# Nanobody design against a nuclear transport factor 2 family protein

## The starting design

The target was a nuclear transport factor 2 family protein from Actinomycetes, possibly a single domain of it.

Target sequence: MKGASPPTSAASQHLLGNHRVEVSGDRARSLTYARVHHQGAGPFAGRSYECLGEYDDHWARTPAGWLLTSRVFAMTMSIGDVGVLQPG

Starting nanobody (VHH): QVQLQESGGGLVQAGGSLRLSCAASGTPIGLKNMGWYRQAPGKEREFVATIDFLDFPIYADSVKGRFTISRDNAKNTVYLQMNSLKPEDTAVYYCAVSEGGEITVSGGYDYWGQGTQVTVSS

Backbone model:
Amino acid sequence: MKGASPPTSAASQHLLGNHRVEVSGDRARSLTYARVHHQGAGPFAGRSYECLGEYDDHWARTPAGWLLTSRVFAMTMSIGDVGVLQPG
Amino acid sequence: QVQLQESGGGLVQAGGSLRLSCAASGTPIGLKNMGWYRQAPGKEREFVATIDFLDFPIYADSVKGRFTISRDNAKNTVYLQMNSLKPEDTAVYYCAVSEGGEITVSGGYDYWGQGTQVTVSS
């Protein structure tokens, strides 16, 4: 049987915290700390990539509720081998 | 040349499931923001789901709890698992990728696929 290349990432986890929300009329901004860990697999076994930063989200109120209008991840630090995310 | 190829669409009864795939070529999708959008006849293209470069998903309220976006960087492919399908989910589904670091639910993606038809019968 011929299959695809082995995966380069086995697992990941997102830890979110310190949610801050400011609402002004029909708009809102939220800031959320994120620590994201990706564990390597296959040719990347024993390697990992970890990224820490903050999601800076903007929202607009609509008849259906709050709609996310933009999201930017502001990275503060990273550790390890980004190749875990980009094997090819 | 970046190309996106959707597959997995088809005809399914209400309550059923489908998994869409979007195979990318010409660029690795790791570290990129990916999204799924859909367009029903006579309607504007609407946001379904996005997954940022850190694998954090965002869903439209209409699909939350029923659809799951994921990606497999080794296969350079992003997926949309669609469960509990409803006739209202009938549309052409498009995959998109952004080179930039910002995600917007209104669009702004650099490359789009050609779409795959999903039809949900009642």

The starting nanobody had no reliable modelled position on the target. All structures and binding outcomes here were computed, and none was tested by experiment.

Each mutant was compared with the template, the best design up to that point. Mutations are always in the nanobody, and numbering runs sequentially along each chain, not by an antibody scheme.

## Across the three binding loops

Owing to L31->F and I58->R, the predicted complex weakened. CDR1 gained an aromatic ring and CDR2 a positive charge, but the nanobody remained unplaced, so no contact could explain the decline.

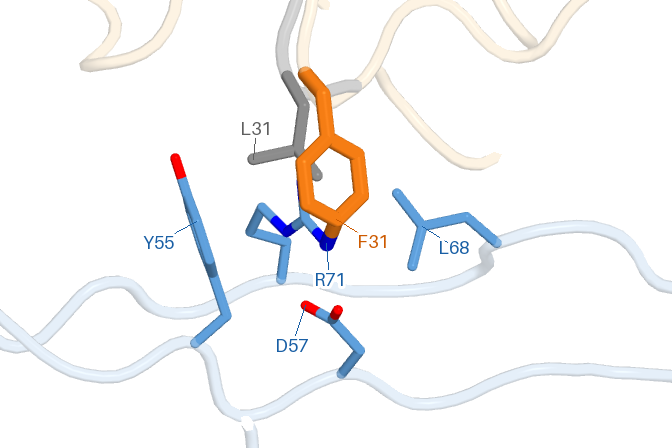
L31->F near target Y55, D57, L68 and R71, with the old binder laid onto the new pose (old side chain gray, new orange, target blue). These views use one predicted model apiece and draw its polar contacts as dashes; the description keeps to bonds found in a majority of the models.

For F53->W with L54->R, predicted binding moved downward. These enlarged one greasy CDR2 side chain and charged its neighbour, without producing a dependable pose.

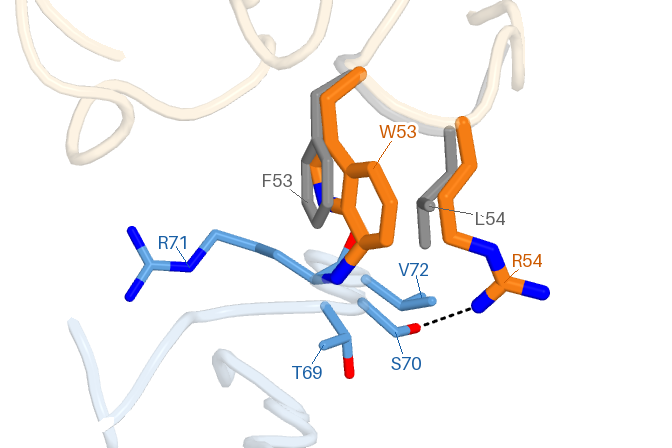
L54->R and F53->W near target T69, S70, R71 and V72, with the old binder laid onto the new pose.

Per the model, D55->V and E102->H probably impaired recognition. CDR2 and CDR3 each lost a negative charge, and the binding position stayed uncertain.

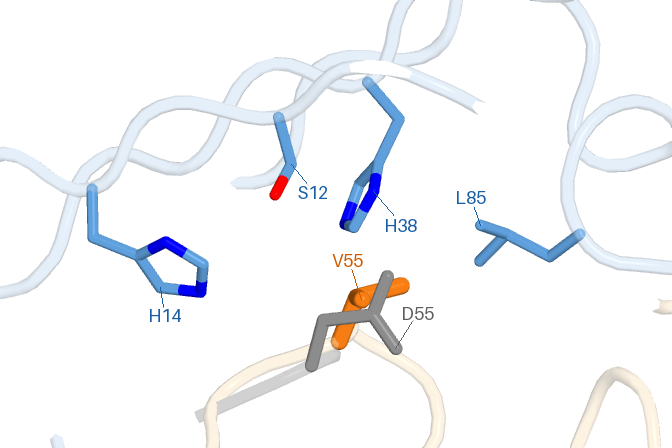
D55->V with target S12, H14, H38 and L85.

With G30->I and L54->G, the computed complex was weaker. CDR1 gained a branched side chain while CDR2 lost one, and there were no trustworthy contacts to interpret.

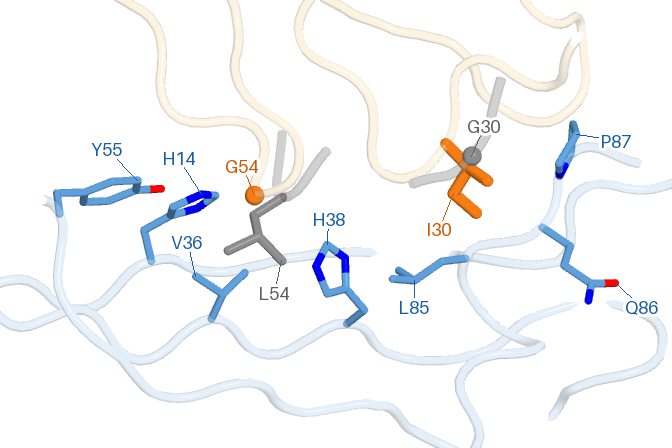
L54->G and G30->I with target H14, V36, H38, Y55, L85, Q86 and P87.

L54->I with V105->Y sent predicted binding downward. The first moved a side-chain branch closer to the backbone and the second added a large ring to CDR3. The pose remained unresolved.

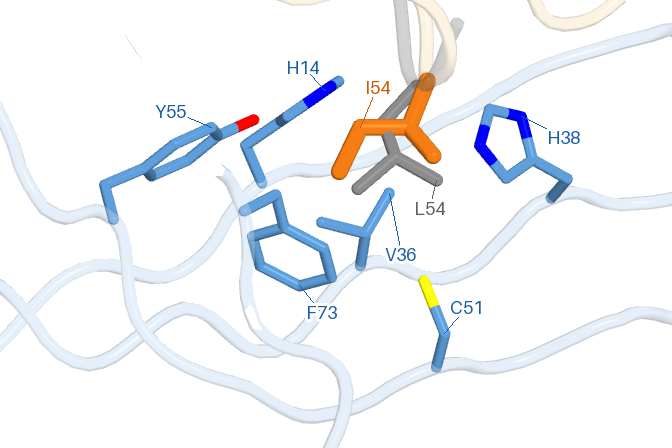
L54->I with target H14, V36, H38, C51, Y55 and F73.

The model suggested that L31->N and L54->V hindered recognition. Both reduced hydrophobic surface, although without a settled pose that could not be tied to any target residue.

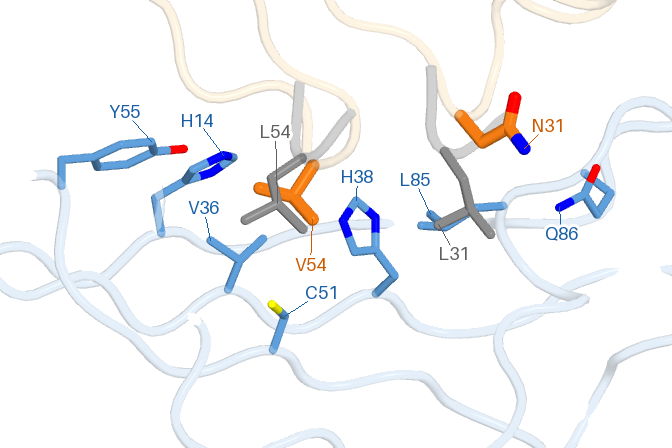
L54->V and L31->N with target H14, V36, H38, C51, Y55, L85 and Q86.

After I103->S and V105->G, the modelled complex weakened. CDR3 lost two branched side chains of the kind that favor an extended backbone, and no clear placement emerged. The starting design was still the template.

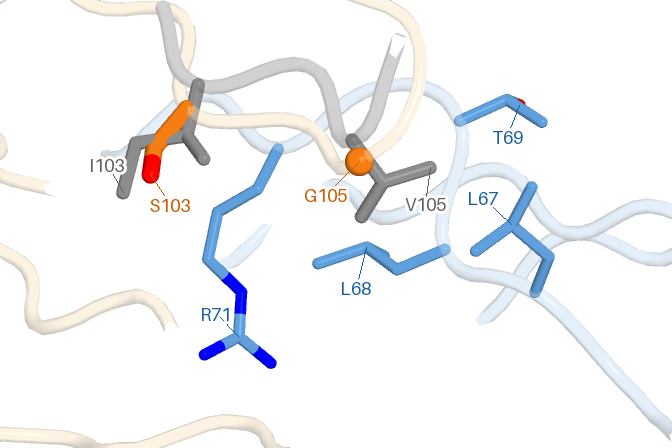
V105->G and I103->S with target L67, L68, T69 and R71.

## CDR2 and CDR1

For D55->G with F56->M, the direction of predicted binding was upward. The previously unplaced nanobody now had a defined pose, with M56 resting against target H14, L16 and Y55, and G55 grazing H14. Flexible methionine may have fitted that patch better than a rigid ring, while glycine may have eased the loop's turn. Losing the charge was not obviously enough, since the earlier valine mutant had also lost it. Neither mutation was tested alone, and both entered the template.

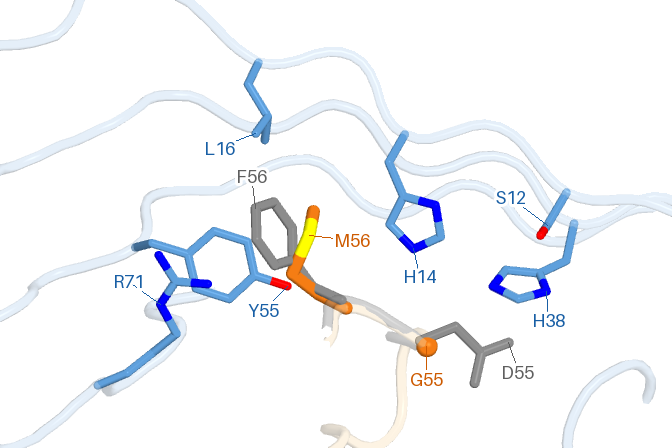
F56->M and D55->G with target S12, H14, L16, H38, Y55 and R71.

Per the model, G30->D and I58->L probably left recognition about the same. D30 leaned on target L85 and Q86, which glycine had only brushed. L58 kept isoleucine's contact with target L68 but lost the one with R71. The gain and loss may have cancelled, or both may have mattered little. The template was unchanged.

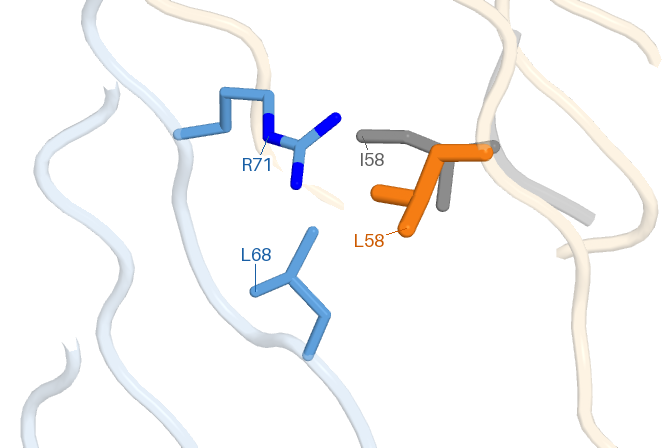
I58->L with target L68 and R71.

## CDR3 and CDR1

Owing to M34->L and G101->N, the predicted complex strengthened. Position 34 in CDR1 had no persistent target contact either way, and N101 in CDR3 only skimmed target R71, V72 and F73, as glycine had. Further along the loop, V105 gained packing against target L67. The mutated residues' own contacts did not explain the improvement, which may have come from a change in loop shape. Both were carried forward.

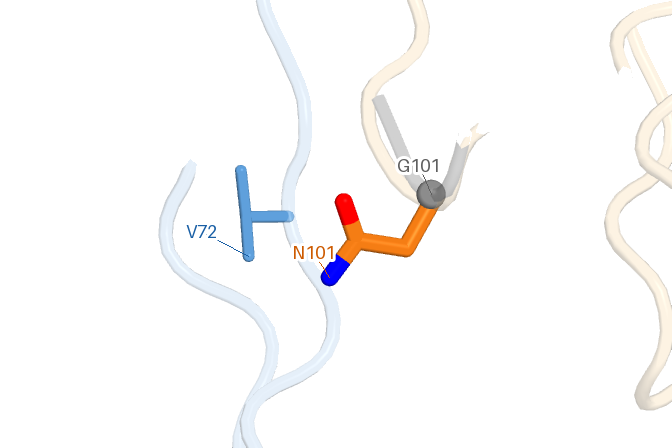
G101->N with target V72.

T104->D with V105->L moved predicted binding upward. Threonine had lightly touched target T69 and S70, whereas D104 touched only T69. L105 retained valine's packing on target L68 and T69 and its backbone-to-backbone hydrogen bond with T69, but gave up L67. Elsewhere, nanobody L31 gained contact with target V82, and F53 with target M75. The pair may have reseated the nanobody to bring more hydrophobic surface together. This mutant became the template.

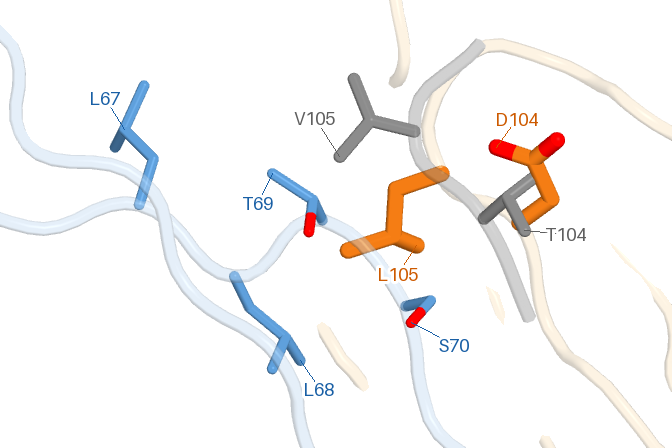
V105->L and T104->D with target L67, L68, T69 and S70.

According to the model, N101->R and D104->S probably impaired recognition. Position 101 still glanced off target R71, V72 and F73, and position 104 off T69, so the contacts offered no explanation. Both mutations made CDR3 more positive, which may have been unfavorable near target R71. Neither was kept.

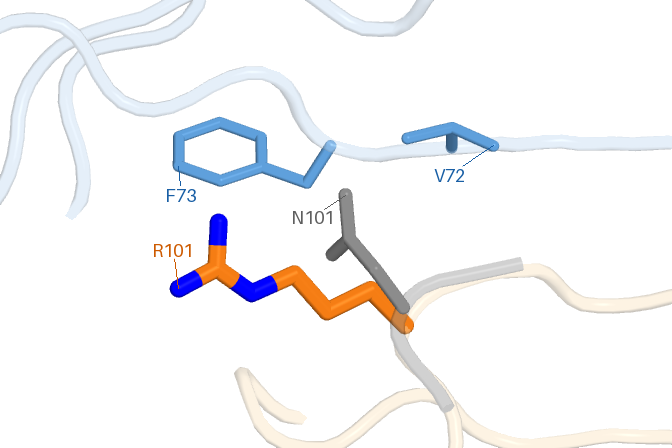
N101->R with target V72 and F73.

With G30->F and N101->W, the computed complex weakened greatly. Where glycine had just reached target L85 and Q86, F30 packed on both and on V82, but nanobody L31 lost its packing on all three. W101 still brushed target R71 and V72 but no longer F73. The phenylalanine appeared to displace a well-seated leucine, though the bulky tryptophan may have shared the blame. The template stood.

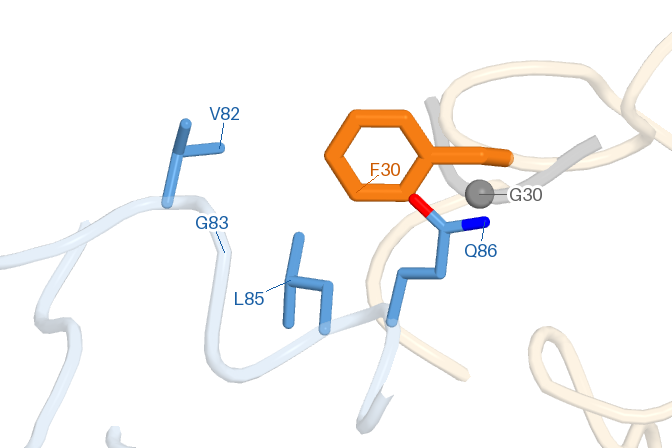
G30->F with target V82, G83, L85 and Q86.

## CDR2 and the flanking loop contacts

For D52->P with L54->I, predicted binding fell sharply, and the pose was no longer reliable. In the template, D52 had packed against target Y55 and hydrogen-bonded to it. L54 had packed on target V36, C51 and F73, with hydrogen bonds from its backbone to H14 and H38. Proline could not replace the carboxylate's bond and probably constrained the loop, while isoleucine may have suited the hydrophobic site less well.

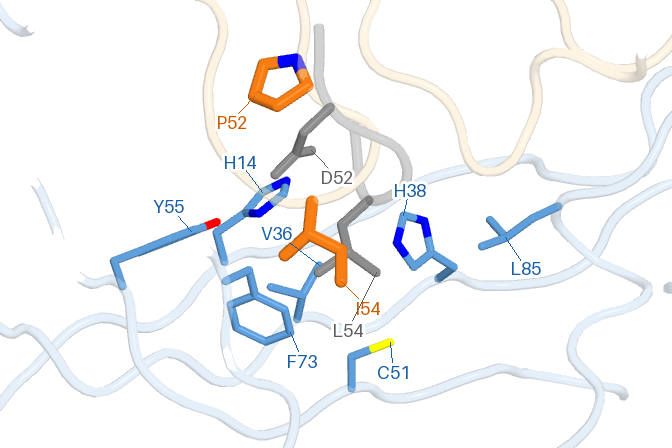
L54->I and D52->P with target H14, V36, H38, C51, Y55, F73 and L85.

Per the model, D52->Y and L105->H probably damaged recognition severely. The nanobody could not be placed with confidence, so neither the D52 bond to target Y55 nor the L105 contacts with target L68 and T69 could be recovered. Tyrosine may have been too large for the aspartate's space, and histidine too polar beside L68.

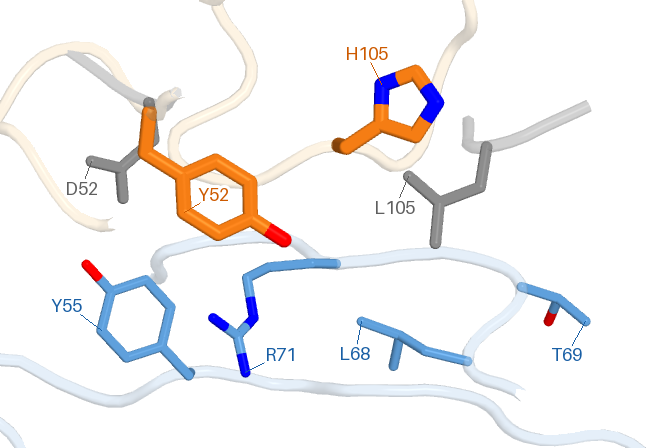
L105->H and D52->Y near target Y55, L68, T69 and R71, with the variant laid onto the earlier design's pose.

After L31->Y and I103->K, the predicted complex was far weaker and lacked a credible pose. L31 had nestled against target V82, L85 and Q86, and I103 had formed a backbone-to-backbone hydrogen bond with target R71. Tyrosine may have crowded the first site. Lysine could in principle make the same backbone bond, but might have been repelled by the arginine. None of this section's mutations was kept.

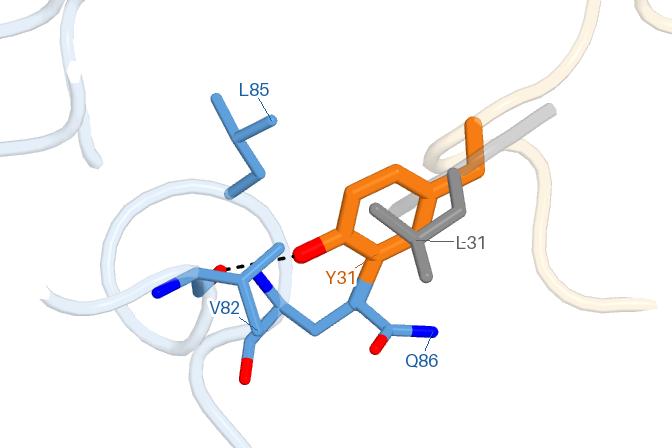
L31->Y with target V82, L85 and Q86.

## The resulting interface

The best design carried M34->L, D55->G, F56->M, G101->N, T104->D and V105->L. Its predicted binding was far better than that of the start, although confidence in the interface was only moderate.

Final nanobody: QVQLQESGGGLVQAGGSLRLSCAASGTPIGLKNLGWYRQAPGKEREFVATIDFLGMPIYADSVKGRFTISRDNAKNTVYLQMNSLKPEDTAVYYCAVSEGNEIDLSGGYDYWGQGTQVTVSS

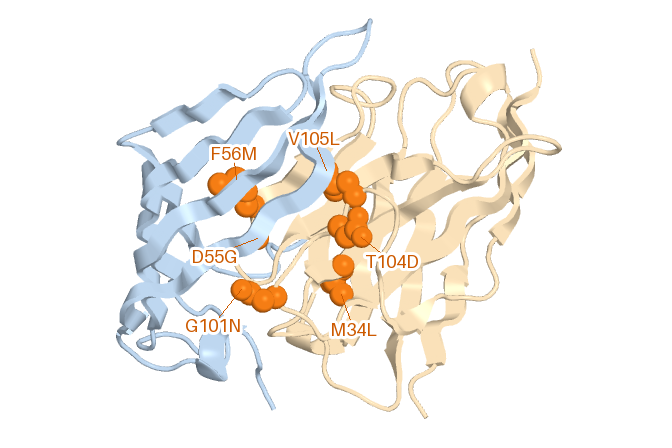
The whole final complex, with the target pale blue, the binder pale orange and side chains that differ from the start as orange spheres.

## What the target wants

The predictions favored a mostly hydrophobic CDR2 lying across the target's strands. Nanobody F53 covered target F73 and M75, L54 met V36, C51 and F73, M56 met H14, L16 and Y55, and I58 met L68 and R71. Polar anchors came from a small acidic residue at nanobody position 52, bonded to target Y55, and from the L54 backbone, bonded to target H14 and H38. Glycine at position 55 was favored together with methionine at 56.

In CDR3, the models favored strand-like backbone pairing, from I103 to target R71 and from L105 to target T69, with an aliphatic side chain at 105 beside target L68. Nanobody E102 packed on target S70 and V72, and the preferred neighbours were asparagine at 101 and aspartate at 104. In CDR1, leucine at 31 suited target V82, L85 and Q86. Framework N73 bonded to the backbone of target L85 and packed on P87.

The predictions argued against replacing nanobody L31, D52, L54 or I103, putting large rings at 30 and 101, or making CDR3 more positive. Mutations always came in pairs, so these warnings apply most firmly to the combinations tried.